The starting design is a nanobody that sits against excisionase from Photobacterium, using all three CDR loops and part of its framework. Every structure and every statement about binding here comes from computational prediction, not measurement.

Starting design: EVQLVESGGGVVQPGGSLRLSCAASGFTIYRYMMRWYRQAAGIERELIASIMSNGVTSYVDSVKGRFTISRDNSENTMYLQMNSLRAEDTGLYYCAAISIDSGGRLIIYWGQGTLVTVSS

Target: MMNIYQVEPNKWVSNVLIEAITGLTERRIKEYRMYAWQEGIHFKHASPKGTNGTTAKLMYNRIEIDRFFDNNKRVS

A model of the two together, with the target as the first chain:
């Protein structure tokens, strides 16, 4: 009998994973945040724990980003 | 060759309604994500509503329940029905068509804008 261990990725992930799965550069991802994606849906600001700084880490919803590209196909 | 022409703007009292049109040429609107933005004086252009190429719609919270985005594929025209207008809805309203090239670059086409003034 073969045991299979599966680890599901978190729904909210860093830019590194999004760049890897989409093939988009950081600059392109910024353009998507500004012009195509919506905060609270495709990305969110998550403050680093214990900081009062103005800079928040960005997290991305990989499920909604997949859905975005399913709904808006690339023009070849 | 993509062209977007907005119309339907005007002066309206608070609580009134307007219907904006965005007539497209050079492409078929159902193949693009289409959007409405607005820009008030001294403020950056803000997204207010989207209709995806598959017809799914979304809105920012400030216009939910008051504004309706729609399209008529036979007329190649997108619409924004604006009800219960408020003074803060005053601004220049732009339509946009967004495509994604093979490399994932966003290509955005803008209309020239139509002015909406909600005066008390």
């Amino acid at each position: 009998m073969m045991n299979i261990y599966q680890v599901e990725p978190n729904k909210w992930v860093s830019n590194v994973l999004i760049e890897a799965i989409t093939g988009l550069t950081e600059r392109r991802i910024k353009e998507y945040r500004m012009y195509a994606w919506q905060e609270g849906i495709h990305f969110k600001h998550a403050s680093p724990k214990g900081t009062n700084g103005t800079t928040a880490k960005l997290m991305y919803n990989r499920i909604e980003i997949d859905r975005f590209f399913d709904n808006n196909k690339r023009v070849s | 060759e993509v062209q977007l022409v907005e119309s339907g703007g005007g002066v309206v009292q608070p609580g009134g309604s307007l219907r904006l049109s965005c007539a497209a040429s050079g492409f078929t609107i159902y193949r693009y994500m289409m959007r409405w933005y607005r820009q008030a004086a001294g403020i950056e252009r803000e997204l207010i509503a989207s209709i995806m190429s598959n017809g799914v719609t979304s809105y920012v919270d400030s216009v939910k329940g008051r504004f309706t985005i729609s399209r008529d594929n036979s007329e190649n025209t997108m619409y924004l029905q604006m009800n219960s207008l408020r003074a803060e809805d005053t601004g220049l309203y732009y339509c946009a068509a967004i495509s994604i090239d093979s490399g994932g670059r966003l290509i955005i086409y803008w209309g020239q804008g139509t002015l909406v003034t909600v005066s008390s």

Numbering runs sequentially along each chain, not by an antibody scheme. In CDR1, Met33 rests on target Phe68 and Asn72, while Arg35 hydrogen-bonds to the backbone of target Tyr35 and Ala36. CDR2 reaches target Gln38, Asn71 and Asn72. In CDR3, Ile100 meets target Phe68, Leu106 lies against target Glu31, Tyr32 and Ala36, and Ile108 covers target Tyr35.

What happens with p.Met33Asn in CDR1 and p.Ile100Val in CDR3?

Prediction: The pair is expected to hurt, and the start remains the current lead. Both original side chains touch target Phe68, so less hydrophobic cover there is a plausible cause, but the variant cannot be placed reliably.

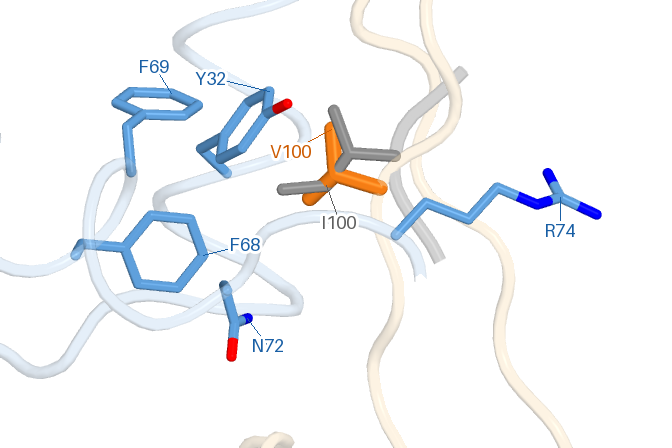
The p.Ile100Val change near target Phe68 and Arg74, with the old side chain gray, the new orange and target residues blue. Throughout, dashed lines are the polar contacts of just the one model drawn; a bond that most other predictions lack is treated as absent in the text.

What if p.Ile100Val comes with neighboring p.Asp101Leu instead?

Prediction: This is computed to be about neutral, so the start stays. Binder Val100 keeps target Phe68 but loses Phe69, Arg74 and Val75, and binder Leu101 finds no lasting partner. New contacts elsewhere may compensate.

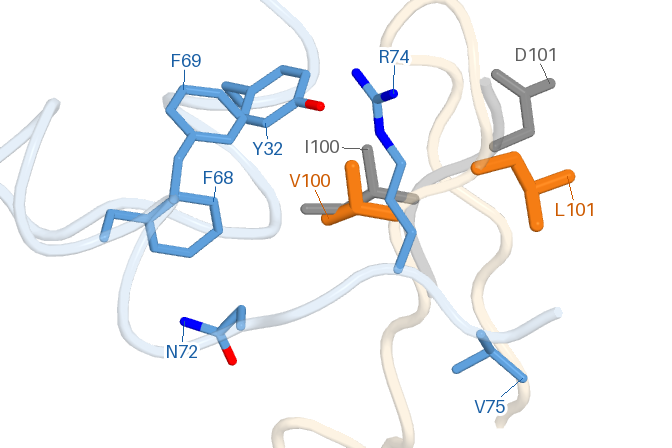
The p.Ile100Val and p.Asp101Leu changes with target Phe68, Arg74 and Val75.

How do p.Ser99Trp and p.Asp101Gly fare in CDR3?

Prediction: They are predicted to strengthen binding greatly, and both enter the current lead. The old residues only graze the target and the new ones make no stable contact, so direct contacts do not explain it. Perhaps the loop settles differently: binder Met52 gains target Phe68, and binder Arg35 and Ser53 gain hydrogen bonds.

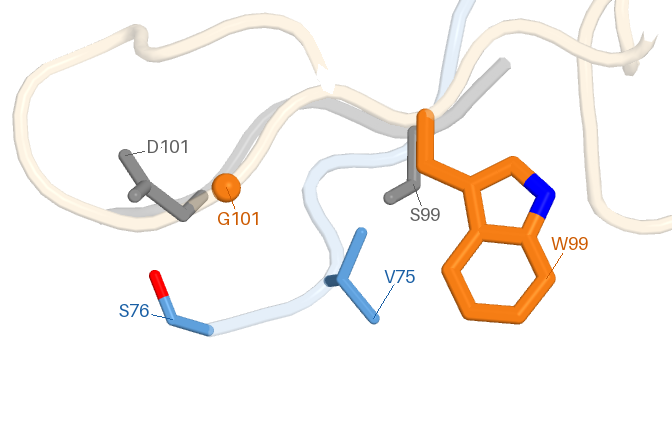
The p.Ser99Trp and p.Asp101Gly changes with target Val75 and Ser76.

What about p.Tyr32Val in CDR1 with p.Met52Phe in CDR2?

Prediction: The combination is computed to be strongly unfavorable. Binder position 32 loses target Val75, and binder Phe52 keeps target Asn71 and Asn72 but loses Phe68. A rigid ring may fit less well than flexible methionine, though either change could be responsible.

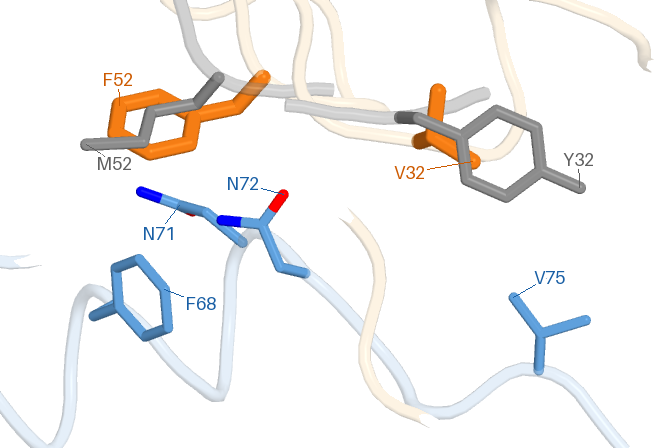
The p.Tyr32Val and p.Met52Phe changes with target Phe68, Asn71 and Val75.

What follows from p.Gly103Glu and p.Leu106Tyr in CDR3?

Prediction: They are expected to hurt badly. No dependable pose emerges. Tyrosine may crowd leucine's place against target Glu31, Tyr32 and Ala36, or the loop may need its glycine.

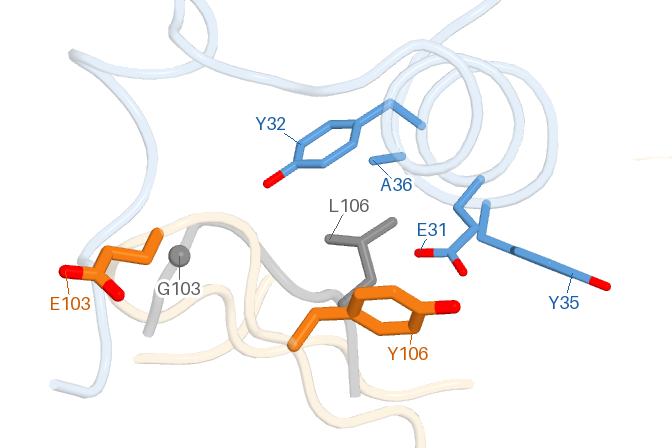
The p.Gly103Glu and p.Leu106Tyr changes, overlaid on the earlier pose, with target Glu31 and Tyr32.

And p.Gly101Trp with p.Leu106Lys, in the same loop?

Prediction: This trial is predicted to weaken binding sharply. Its pose is also uncertain. Putting a charge where leucine packs could be costly, as could replacing glycine with a bulky ring.

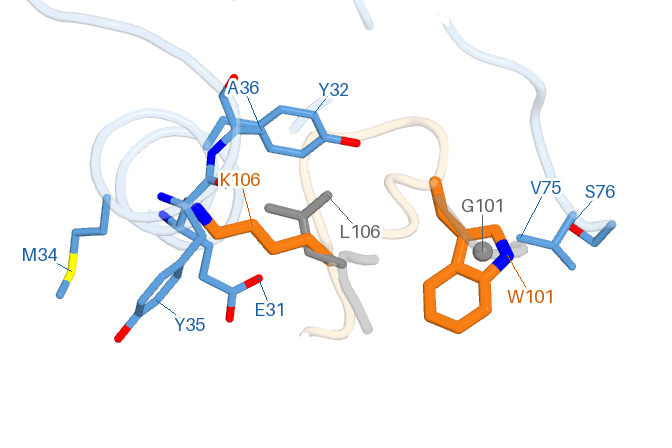
The p.Gly101Trp and p.Leu106Lys changes, overlaid on the earlier pose, with target Glu31, Tyr32 and Val75.

Where do p.Arg31His in CDR1 and p.Ser102Trp in CDR3 take us?

Prediction: They are expected to make little difference, and neither is kept. Binder His31 removes a positive charge near target Lys73 and touches Val75, while binder Trp102 merely brushes target Ser76. That charge repulsion may matter little.

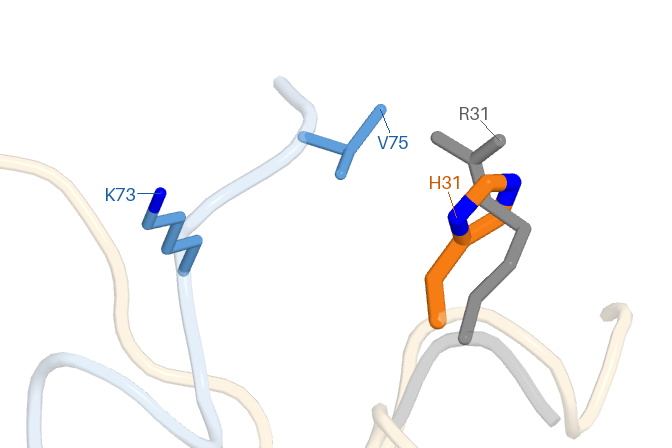
The p.Arg31His change with target Lys73 and Val75.

How does CDR2 respond to p.Ser53Asp and p.Asn54Gln?

Prediction: The result is computed to be highly unfavorable. The old pair hydrogen-bonds along target Asn71, Asn72 and Lys73, whereas the new pair scarcely reaches Asn71. Binder Met52 loses packing too, suggesting that the loop lifts away.

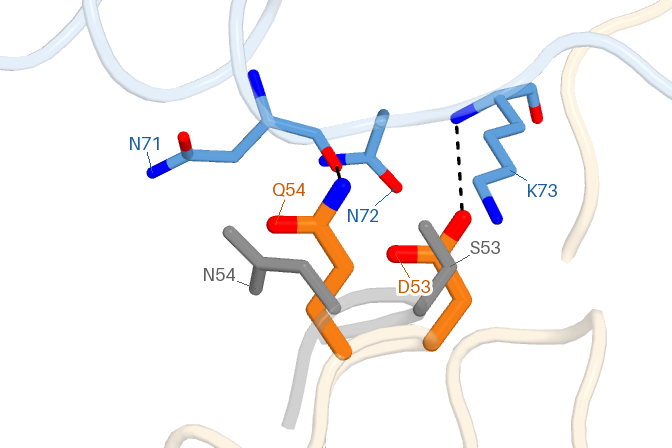
The p.Ser53Asp and p.Asn54Gln changes with target Asn71, Asn72 and Lys73.

What would you expect of p.Met52Asn in CDR2 with p.Trp99Met in CDR3?

Prediction: Together they are predicted to weaken binding greatly. Binder Met99 gains target Val75, but binder Asn52 loses target Phe68 and Asn72, and neighboring backbone hydrogen bonds disappear. A short polar side chain may be unable to anchor CDR2 as methionine does.

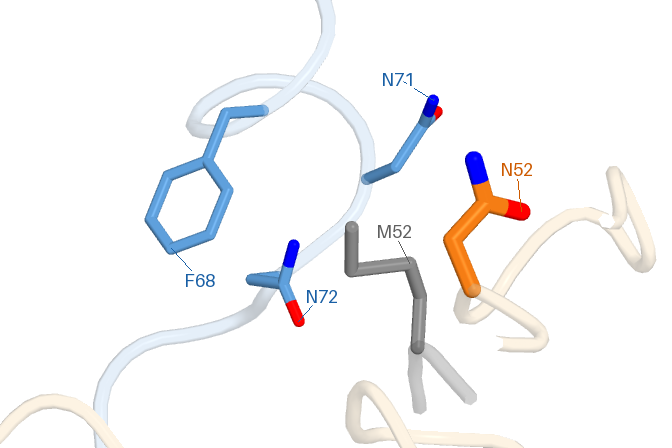
The p.Met52Asn change with target Phe68, Asn71 and Asn72.

What do p.Asn54Leu and p.Ser58Thr do in CDR2?

Prediction: They are computed to be favorable, and both join the current lead. Binder Leu54 gives up a side-chain hydrogen bond to target Asn71, keeps the backbone one and adds packing against Lys73. Binder Thr58 preserves the bond to target Gln38 while reaching Ile41. Extra nonpolar contact probably contributes, though the credit cannot be divided.

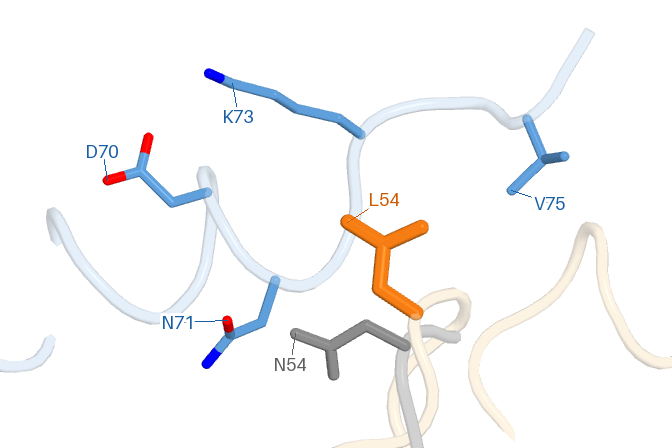
The p.Asn54Leu change with target Asn71 and Lys73.

What about p.Arg35Tyr alone, in CDR1?

Prediction: It is expected to hurt. Arginine hydrogen-bonds to the backbone of target Tyr35, Ala36 and Trp37, whereas the new tyrosine bonds only to Ala36. A hydroxyl apparently cannot replace arginine's spread of donors.

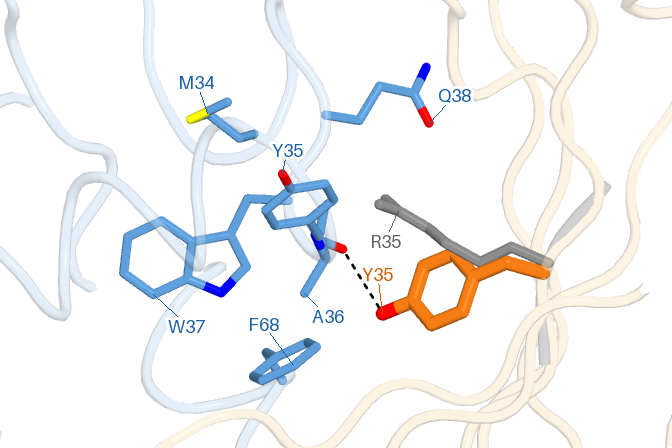
The p.Arg35Tyr change with target Tyr35, Ala36 and Trp37.

How does p.Ser53His fare in CDR2?

Prediction: This change is predicted to weaken binding. Histidine keeps the backbone bond to target Asn72 and lies against Asn71 and Asn72, but loses serine's bond to the Lys73 backbone. This particular packing seems not to repay the loss.

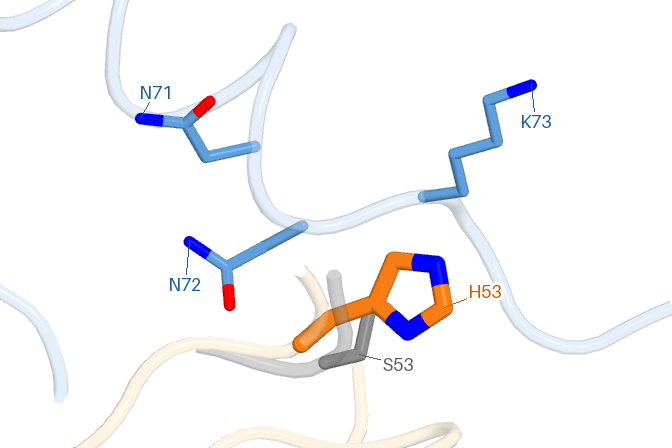
The p.Ser53His change with target Asn71, Asn72 and Lys73.

What if p.Thr58Asn in CDR2 accompanies p.Ile108Ala in CDR3?

Prediction: The pair is computed to be strongly unfavorable. With no trustworthy pose, we can only suspect the loss of threonine's fit at target Gln38 and Ile41, isoleucine's cover of target Tyr35, or both.

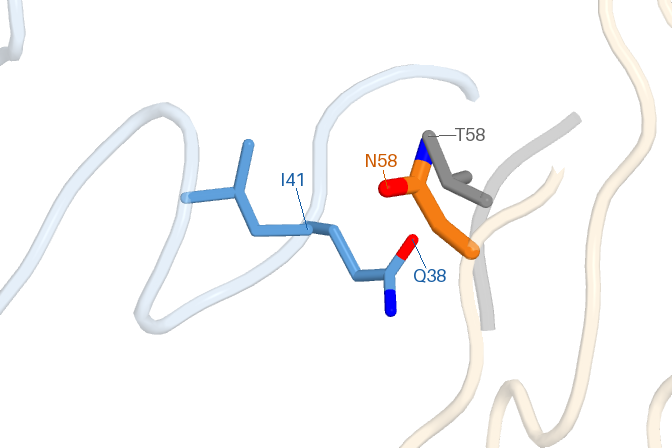
The p.Thr58Asn change with target Gln38 and Ile41.

And p.Ile108Thr by itself?

Prediction: It is expected to hurt severely. The smaller, more polar threonine no longer holds target Tyr35, and binder Arg35 and Thr58 lose contacts too. Because this change stands alone, it suggests that hydrophobic bulk here supports the wider interface.

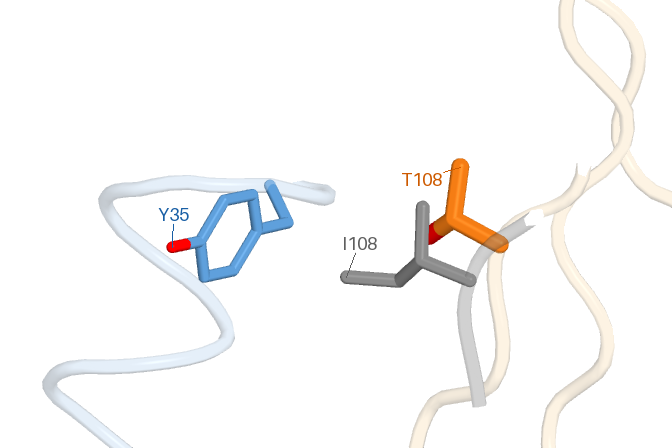
The p.Ile108Thr change with target Tyr35.

What comes of p.Met33Val in CDR1 with p.Leu106Glu in CDR3?

Prediction: They are predicted to weaken binding greatly. The variant has no reliable placement. Valine may fall short of methionine's partners, target Ala36 and Phe68, while glutamate may repel target Glu31.

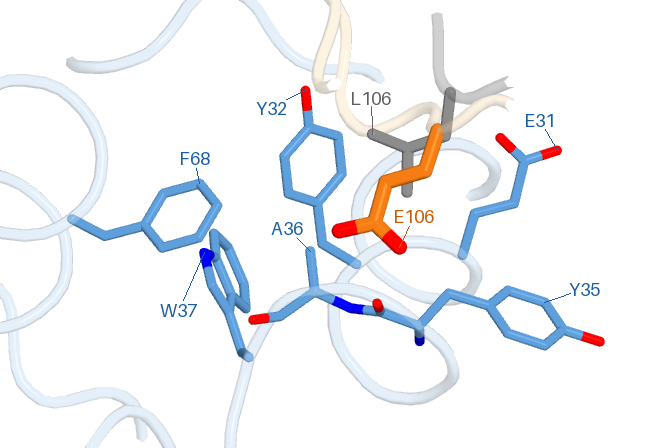
The p.Leu106Glu change, overlaid on the earlier pose, with target Glu31 and Tyr32.

What does p.Ser53Ile do in CDR2?

Prediction: It is expected to help, and it enters the current lead. Like histidine, isoleucine loses the bond to target Lys73 and keeps the one to Asn72, but it packs against Arg74 as well as Asn72. Binder Arg31 also gains packing and a backbone hydrogen bond with target Arg74. Engaging that arginine may be what separates the two substitutions.

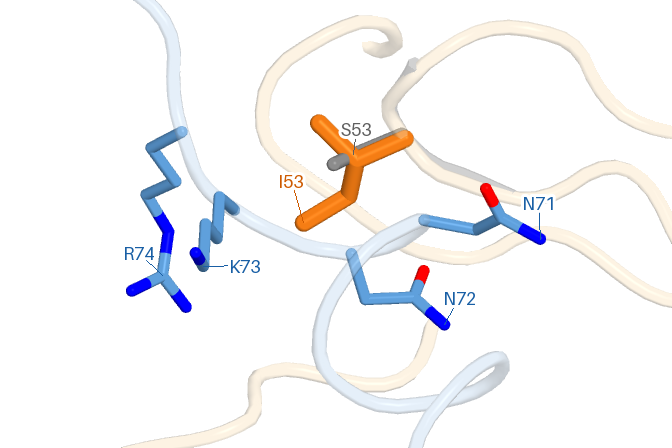
The p.Ser53Ile change with target Asn72, Lys73 and Arg74.

How about p.Thr58Val in CDR2 with p.Ile98Met in CDR3?

Prediction: This trial is computed to be highly unfavorable. Binder Met98 gains packing against target Tyr35 and Ala36, but valine lacks the hydroxyl that bonds to target Gln38, and binder Arg31 lets go of target Arg74. The missing hydroxyl is a plausible cause, though it is not isolated.

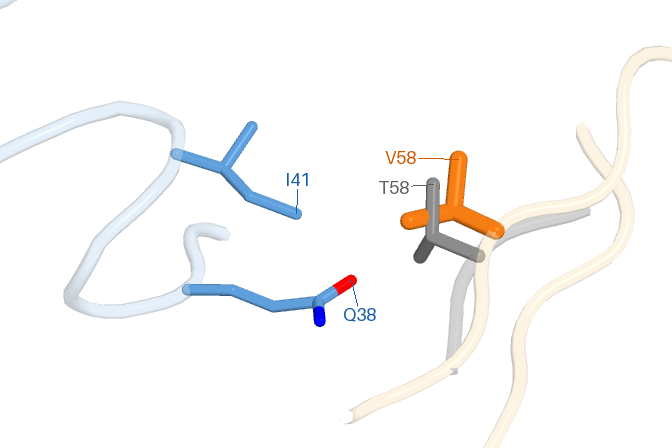
The p.Thr58Val change with target Gln38 and Ile41.

The best design overall carries p.Ser53Ile, p.Asn54Leu, p.Ser58Thr, p.Ser99Trp and p.Asp101Gly. Its interface is modelled confidently, and it is predicted to bind far better than the start.

Final design: EVQLVESGGGVVQPGGSLRLSCAASGFTIYRYMMRWYRQAAGIERELIASIMILGVTTYVDSVKGRFTISRDNSENTMYLQMNSLRAEDTGLYYCAAIWIGSGGRLIIYWGQGTLVTVSS

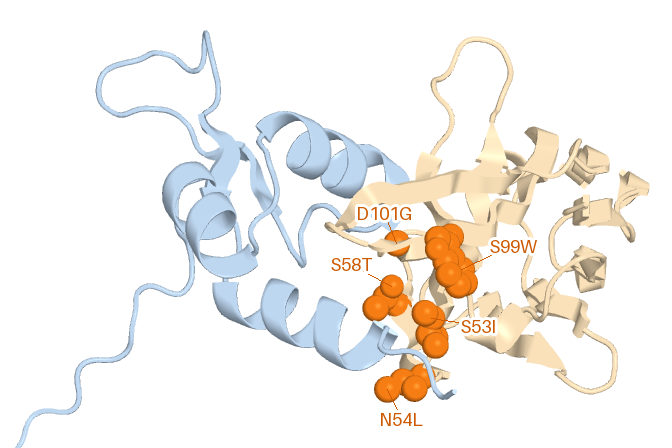
The final complex, with the target pale blue, the binder pale orange and side chains that differ from the start as orange spheres.

So what does this target want from a binder? The predictions favor aliphatic side chains against its helical aromatic residues: binder Met33, Met52 and Ile100 on target Phe68, binder Leu106 on target Tyr32, and binder Ile108 on target Tyr35. They favor binder Arg35 for bonding to the target backbone, and a small hydroxyl-bearing residue at binder position 58 for target Gln38. Binder Ile53 and Leu54 suit the target stretch from Asn71 to Arg74, adding packing while keeping backbone bonds, and binder Trp99 and Gly101 are favored as a pair.

The clearest things to avoid in the binder are threonine at 108, tyrosine at 35 and histidine at 53. On the weaker evidence of paired changes, the predictions also discourage charged or aromatic residues at 106, replacing Met33 or Met52, and removing the hydroxyl at 58.